Biochemist: The target is plastocyanin from a gammaproteobacterium: MSAFSFLLVPDLAAETVEVEIYKYQYHPKVVQVRVGDTVRWVNRERRQYHSVQLHRDGSDDEPLDSGYLFPQERWEQTFTQLGRYSYLCGPHPDMSGRVEVVE
The starting binder is an antibody Fv: VH: QVQLKQSGAELMKPGASVKISCKATGYTFTDYFMEWVKQRPGHGLEWIGEISAKFGILNYNEKFKGKATLTADTSSNTAYMQLSSLTSEDSAVYYCARAPFTYSPEEEDKSMDFWGQGTSVTVSS VL: DIQLTQSPASLSASVGETVTITCRASGNIDDKLAWYQQKQGKSPQLLVYNADSLADGVPSRFSGSGSGTQYSLKINSLQPEDFGNYYCQHDRTRPVTFGGGTKLELK

Modelled complex:
């Protein structure tokens, strides 16, 4: 019945999940989001700038780069493809995190 | 040996403008913010703002927006603060001080670890 | 804005005594607190940063402590050169603010 098909495809509200950048770490280090969700990185340092250089694992797609995020600046990405996305801070490459995009 | 040398004392008339210099030696000027601090007798210390010459970052205390203008010249390793529309409330000693960018997670954020000698500004009545 | 309330405003002590100065923040500053000494006619000098880290060249009789909104500077066995003014300062958020100061005088 058409009502059952209607119930199987819920129009899930897109969510925004925040990742804080503080003390040279991403908090949380790993986030799981659904296709259509947005991740927002916010720099909460006093003076230090950071960045997010984001790549979809196993993909030939061009990496995304936030550029420098100075204190109180933010960067958002809406994820439309399933997969694991690894990222690091360009200026501080030992800082890393991950976005896992699922159904 | 880190040194911040400020320009000399200023005696000013109300309504004038004054520009204070802070010349940095003994370190890489562009690796630090330059902070500016006001001290009036009996009023303690007030933060005016900061500048990073490397990135052109300017952050002002809201109280001093429109009063203070911060600039920097990387060719001479000199930071400047201009005070406009002077009143008796602007009579104070003004300090520059450096504050580091924290280079790595192993380095702790030191606060204002080196200060200039101060510049006295006196605004006549 | 985060305000710092420093206590006491004035303190008299003898050489050899131990004194404690306190600094209370109106909001959590996550250990982003510094202490400065200022002698008359001189610039402030950094004593402590990050609440409990001693700046280079500062004698070990100085120590900082605290967390959250409550911080202290302790000076063990006061020496003649320790008399002067002391200021706390937070550096957690803009604007940077200072405590009102503590004048430490020889009794």
């Amino acid at each position: 019945m058409s009502a059952f098909s209607f119930l199987l495809v819920p129009d899930l509200a897109a969510e925004t999940v925040e990742v804080e950048i503080y003390k040279y770490q991403y908090h949380p280090k790993v986030v799981q989001v659904r296709v259509g969700d947005t991740v927002r990185w916010v720099n909460r340092e006093r003076r230090q700038y950071h960045s997010v250089q984001l790549h979809r694992d196993g993909s030939d797609d061009e990496p995304l780069d936030s550029g420098y995020l100075f204190p109180q600046e933010r960067w958002e990405q809406t994820f439309t493809q399933l997969g694991r996305y690894s990222y690091l801070c360009g200026p501080h490459p030992d800082m890393s995190g991950r976005v896992e995009v699922v159904e | 040996q880190v040194q911040l040398k400020q320009s000399g004392a200023e005696l000013m008339k109300p309504g004038a403008s004054v520009k204070i210099s802070c010349k940095a030696t003994g370190y890489t000027f562009t690796d630090y913010f330059m902070e500016w601090v006001k001290q009036r007798p009996g009023h303690g210390l007030e933060w005016i703002g900061e500048i990073s010459a490397k990135f052109g970052i300017l952050n002002y205390n809201e109280k001093f927006k429109g009063k203070a203008t911060l600039t920097a010249d990387t060719s001479s390793n000199t930071a400047y603060m201009q005070l406009s529309s002077l009143t008796s409330e602007d009579s104070a000693v003004y300090y520059c001080a450096r504050a580091p960018f924290t280079y790595s997670p192993e380095e702790e954020d030191k606060s204002m670890d080196f200060w200039g000698q101060g510049t006295s500004v006196t605004v006549s009545s | 804005d985060i305000q710092l309330t420093q206590s006491p405003a004035s303190l008299s002590a003898s050489v050899g005594e131990t004194v404690t100065i306190t600094c209370r923040a109106s909001g959590n500053i996550d250990d982003k607190l510094a202490w400065y000494q200022q002698k008359q006619g001189k610039s402030p000098q950094l004593l402590v940063y990050n609440a409990d880290s001693l700046a280079d060249g500062v004698p070990s009789r100085f120590s900082g402590s605290g967390s959250g909104t409550q911080y202290s500077l302790k000076i063990n066995s006061l020496q003649p050169e320790d008399f002067g003014n002391y200021y706390c300062q937070h550096d957690r958020t803009r604007p940077v603010t200072f405590g009102g100061g503590t004048k430490l005088e020889l009794k």
Where do they meet?

Structural biologist: At target loops bearing Lys23, Tyr24, Arg44, Arg46, Arg47, Gln48, Tyr49, Tyr68, Phe70, Pro71 and His92, plus strand residues Glu20, Tyr22 and Gln72. Binder residues carry H: or L: for heavy or light chain, numbered sequentially along each; target residues have no prefix. The complexes are modelled and every outcome is a prediction, with nothing measured.

Biochemist: The first trial changes L:arginine 92 to histidine. This CDR-L3 arginine lies against Tyr22 and hydrogen-bonds to the Arg44 backbone. Does the mutation raise binding?

Structural biologist: It doesn't; predicted binding falls sharply. The variant can't be placed reliably, but histidine is probably too short to make both contacts.

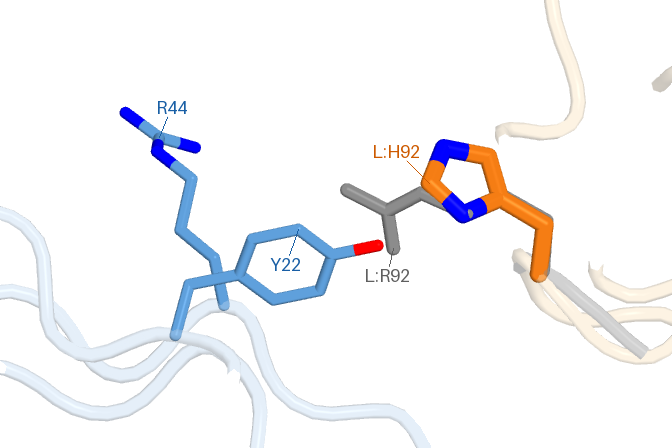
L:arginine 92 to histidine, overlaid on the earlier pose near Tyr22 and Arg44, with the old side chain gray, the new orange and target residues blue. Here and below, any dashes link polar atoms that lie close in one sampled model; some don't hold up in repeat predictions, and the text doesn't count them.

Biochemist: In CDR-H2, H:Ile57 rests against Phe70. Would H:isoleucine 57 to alanine hurt?

Structural biologist: Yes, it's predicted to hurt. The pose is uncertain, though a lone methyl presumably covers too little of that ring.

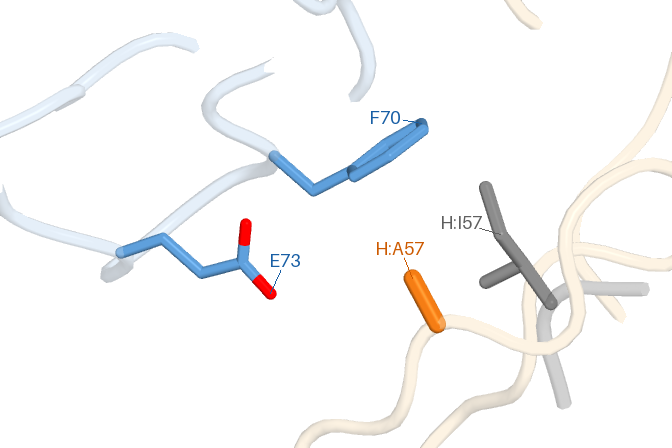
H:isoleucine 57 to alanine, with Phe70 and Glu73.

Biochemist: H:Ser104 in CDR-H3 only grazes Tyr24. What does H:serine 104 to tyrosine do to the interaction?

Structural biologist: It loosens the predicted interaction greatly, leaving no dependable pose. There may be no room for a ring here.

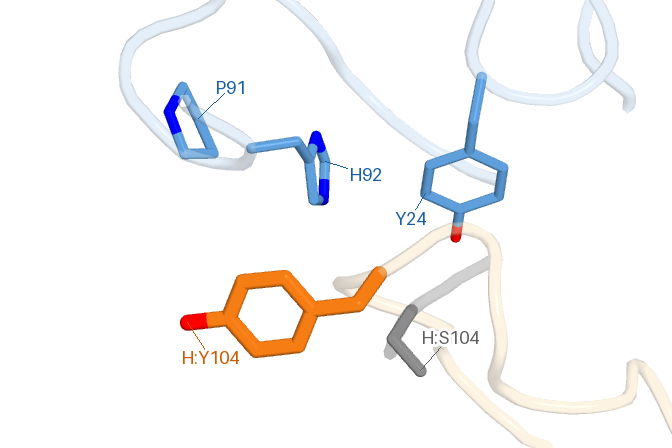
H:serine 104 to tyrosine, overlaid on the earlier pose near Tyr24, Pro91 and His92.

Biochemist: L:Asp30 in CDR-L1 touches and hydrogen-bonds to Tyr22, and forms a salt bridge with Lys23. With L:aspartate 30 to serine, is binding tighter than in the working design?

Structural biologist: No, it's predicted to be far weaker. The new contacts are unclear, but serine has no charge to offer Lys23.

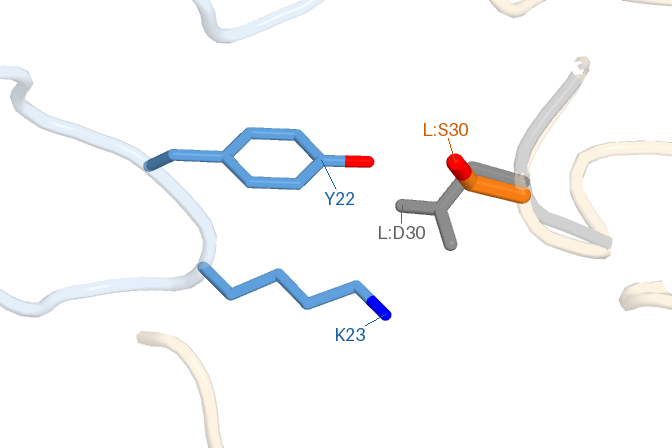
L:aspartate 30 to serine, overlaid on the earlier pose near Tyr22 and Lys23.

Biochemist: H:Tyr103 in CDR-H3 brushes Tyr24, Gln48 and His92. Does H:tyrosine 103 to histidine raise binding?

Structural biologist: It doesn't; it lowers predicted binding. The placement is doubtful, and such light contacts don't explain the loss.

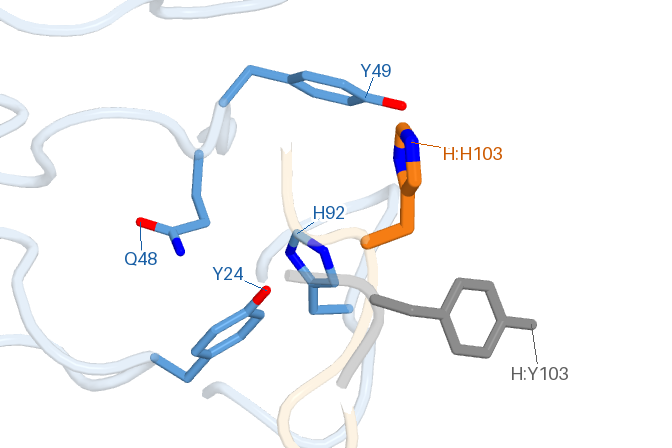
H:tyrosine 103 to histidine, with Tyr24, Gln48, Tyr49 and His92.

Biochemist: H:Phe55 in CDR-H2 nestles among Tyr49, Tyr68 and Phe70. Would H:phenylalanine 55 to leucine hurt?

Structural biologist: Yes, it's predicted to hurt badly, and no trustworthy pose emerges. Leucine is still hydrophobic, so this aromatic cluster seems to need a broad, flat ring.

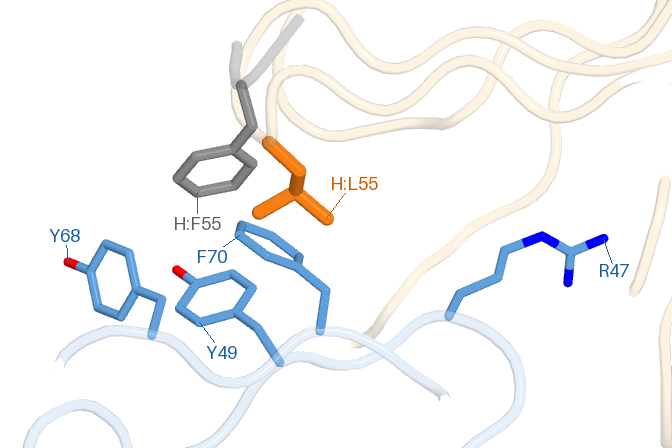
H:phenylalanine 55 to leucine, overlaid on the earlier pose near Arg47, Tyr49, Tyr68 and Phe70.

Biochemist: Back to the residue against Phe70. What does H:isoleucine 57 to leucine do?

Structural biologist: It tightens the predicted interaction and joins the working design. Leucine keeps the Phe70 contact. Elsewhere, the H:Tyr103 backbone gains a hydrogen bond to Tyr24, while L:Asp91 stops pressing against Arg46. Taken with alanine, this suggests that the position needs hydrophobic bulk and that leucine's branching fits better.

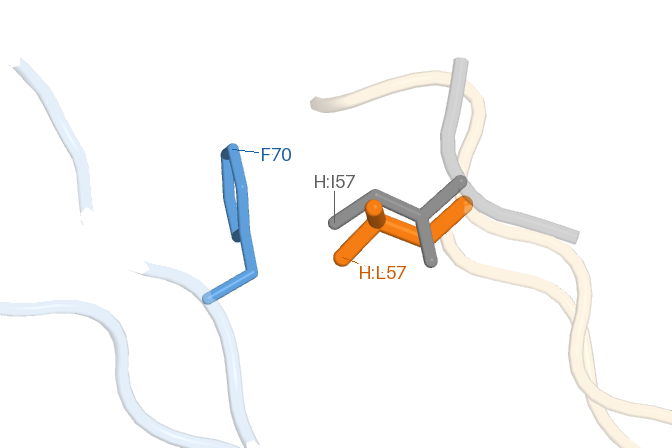
H:isoleucine 57 to leucine, with Phe70.

Biochemist: On that background, H:Ser104 still just skims Tyr24. Does H:serine 104 to tyrosine now bind more tightly than the working design?

Structural biologist: No, far less tightly by prediction, again without a reliable pose. Failure on both backgrounds suggests the bulk itself is the trouble.

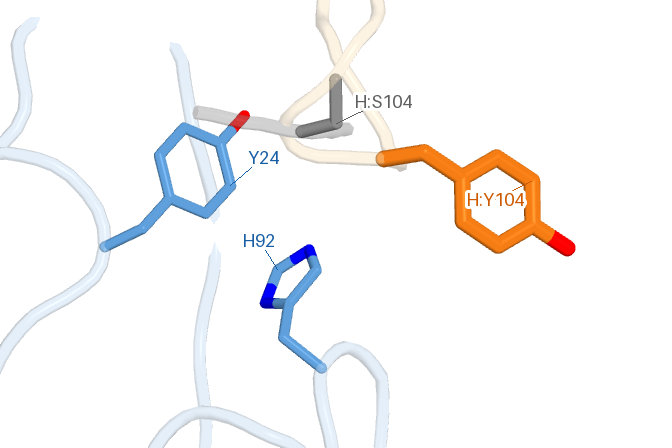
H:serine 104 to tyrosine, with Tyr24 and His92.

Biochemist: L:Arg92 now hydrogen-bonds to Tyr22, besides leaning on it and bonding to the Arg44 backbone. Does L:arginine 92 to glycine raise binding?

Structural biologist: It doesn't; predicted binding drops steeply and the pose is unresolved. Like histidine, glycine presumably lacks the reach to bridge those residues.

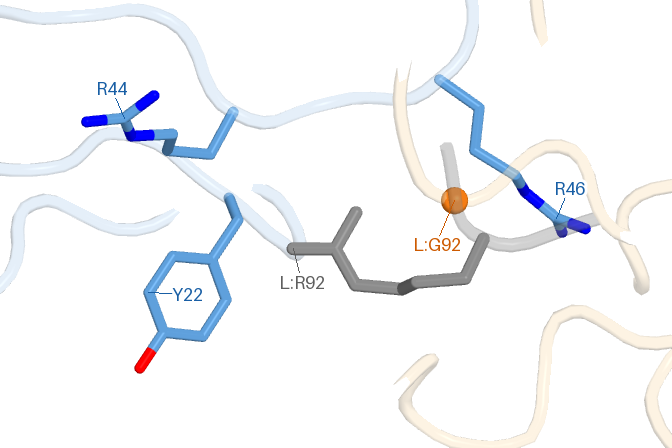
L:arginine 92 to glycine, with Tyr22, Arg44 and Arg46.

Biochemist: L:Asp30 still engages Tyr22 and Lys23. Would L:aspartate 30 to glutamate hurt?

Structural biologist: Yes, a large loss is predicted, with no convincing placement. Charge alone apparently isn't enough: serine removes the carboxylate, and glutamate's extra methylene probably misplaces it.

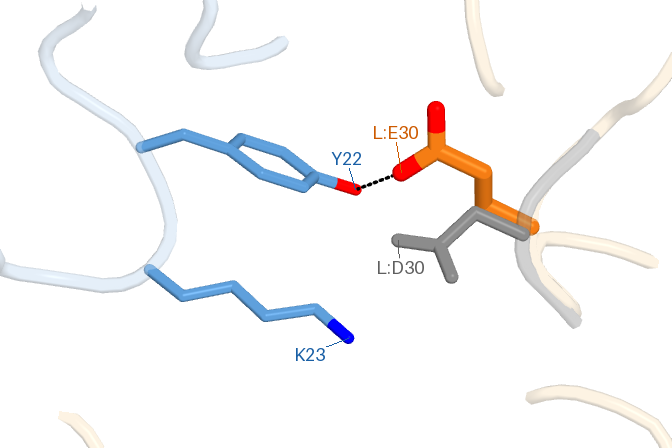
L:aspartate 30 to glutamate, with Tyr22 and Lys23.

Biochemist: L:Val96 in CDR-L3 makes glancing contact with Arg46. What does L:valine 96 to phenylalanine do?

Structural biologist: It tightens the modelled interaction, so it's carried forward. The ring only brushes Arg46 and Arg47, but H:Thr102 gains hydrogen bonds to Gln48 and, backbone to backbone, to Arg47, while the H:Ser104 backbone bonds to Tyr24. H:Glu35 loses its salt bridge to Arg47, and H:Glu50 those to Arg46 and Arg47. The benefit may be indirect, through a reseated CDR-H3.

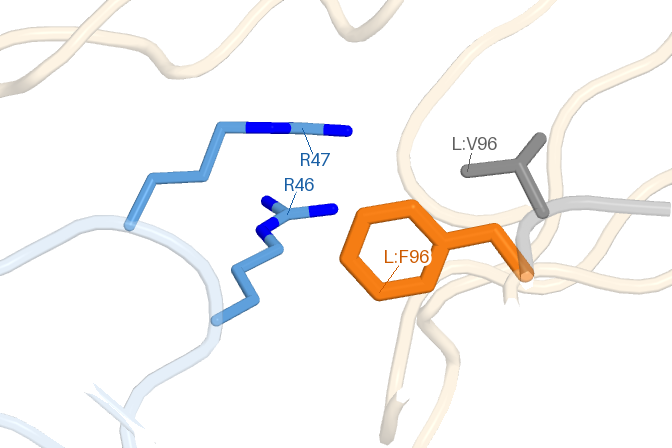
L:valine 96 to phenylalanine, with Arg46 and Arg47.

Biochemist: L:Arg94 in CDR-L3 hydrogen-bonds to the Arg46 backbone and touches Gln72, but sits near Arg47's like charge. Does L:arginine 94 to tyrosine give tighter binding?

Structural biologist: No, it's predicted to bind less tightly. Tyrosine lies against Pro71 and Gln72 without that backbone bond. H:Glu35 and H:Glu50 regain Arg47 and L:Lys32 meets Tyr22, but H:Asp109 loses its salt bridge and contact with Arg47, and H:Thr102 its bond to Tyr24. Those losses seemingly outweigh any relief from repulsion.

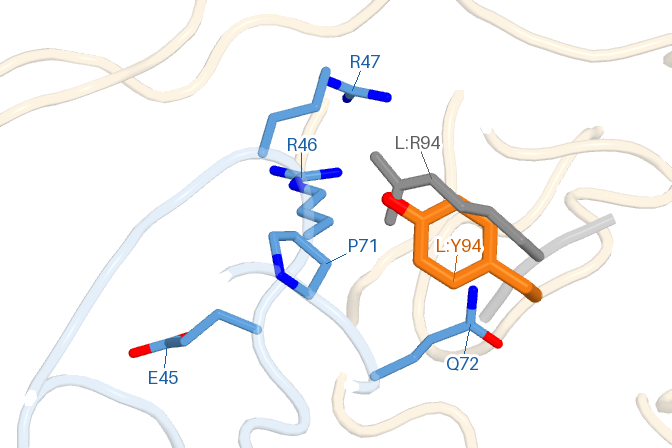
L:arginine 94 to tyrosine, with Glu45, Arg46, Arg47, Pro71 and Gln72.

Biochemist: H:Ser52 in CDR-H2 has no lasting contact with the target. Does H:serine 52 to phenylalanine raise binding?

Structural biologist: It does in the prediction, and enters the working design. Phenylalanine makes no persistent contact either, while H:Thr102 loses its bond to Tyr24 and H:Asp109 packs less against Arg47. The contacts don't explain the gain; perhaps the ring steadies its own loop.

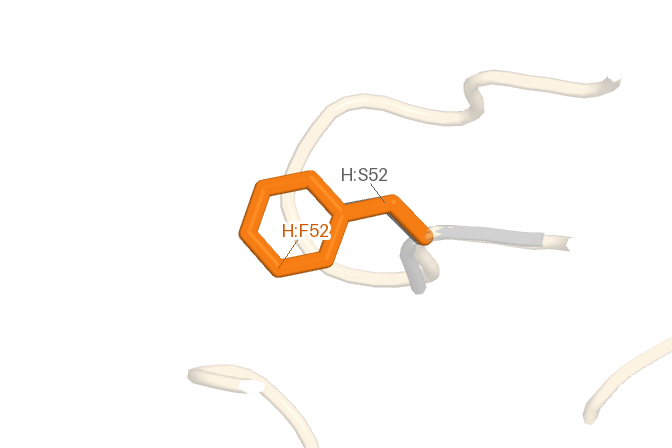
H:serine 52 to phenylalanine, with no target residue near enough to draw.

Biochemist: H:Phe101 in CDR-H3 lies against Arg47, Gln48, Tyr49 and Phe70. Would H:phenylalanine 101 to threonine hurt?

Structural biologist: Yes, it's predicted to hurt severely. Threonine retains only Arg47. H:Thr102 loses its bonds to Arg47 and Gln48, and H:Tyr103 its backbone bond to His92. New contacts from H:Glu35 to Arg47, H:Phe52 to Tyr49 and the H:Thr102 backbone to Tyr24 don't compensate. The ring likely anchors the whole loop.

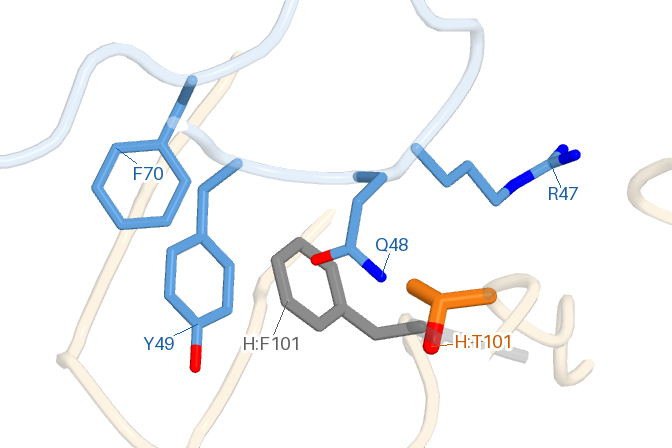
H:phenylalanine 101 to threonine, with Arg47, Gln48, Tyr49 and Phe70.

Biochemist: L:Asp91 in CDR-L3 presses against Arg46 and Arg47, forming salt bridges with both. What does L:aspartate 91 to glutamate do?

Structural biologist: Nothing notable; the predicted interaction holds, and the working design keeps aspartate. Glutamate preserves the salt bridges but packs only against Arg46, and L:Lys32 gains a hydrogen bond to Tyr22. The flexible arginines can probably accommodate either length.

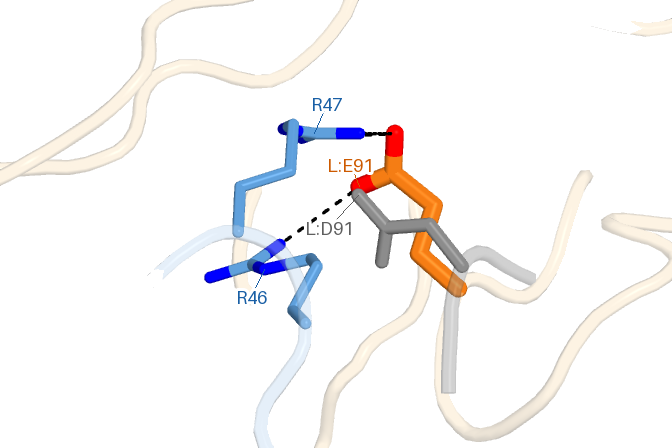
L:aspartate 91 to glutamate, with Arg46 and Arg47.

Biochemist: Which design comes out best overall?

Structural biologist: The one combining H:Leu57, L:Phe96 and H:Phe52, predicted to bind far better than the start, with a confidently modelled interface: VH: QVQLKQSGAELMKPGASVKISCKATGYTFTDYFMEWVKQRPGHGLEWIGEIFAKFGLLNYNEKFKGKATLTADTSSNTAYMQLSSLTSEDSAVYYCARAPFTYSPEEEDKSMDFWGQGTSVTVSS VL: DIQLTQSPASLSASVGETVTITCRASGNIDDKLAWYQQKQGKSPQLLVYNADSLADGVPSRFSGSGSGTQYSLKINSLQPEDFGNYYCQHDRTRPFTFGGGTKLELK

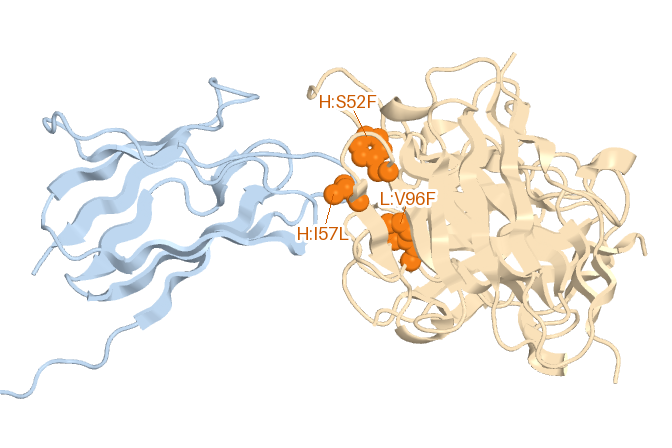
The final complex, with the target pale blue, the binder pale orange and side chains differing from the start as orange spheres.

Biochemist: So what does this target want from a binder?

Structural biologist: The predictions favor aromatic rings at H:55 and H:101 against the patch around Tyr49 and Phe70, with leucine at H:57 alongside. CDR-H3 contributes backbone hydrogen bonds from H:Thr102, H:Tyr103 and H:Ser104. Arg46 and Arg47 are met by carboxylates, from H:Asp109 and either acid at L:91. Around Tyr22, the preference is stricter: aspartate at L:30, paired with Lys23, and arginine at L:92, reaching Glu20 and the Arg44 backbone. Arginine is also favored at L:94, and phenylalanine at L:96 and H:52, probably indirectly.

They argue against losing the rings at H:55 and H:101, shrinking H:57 or L:92, putting histidine at H:103 or a bulky ring at H:104, and assuming that equal charge makes a safe swap at L:30.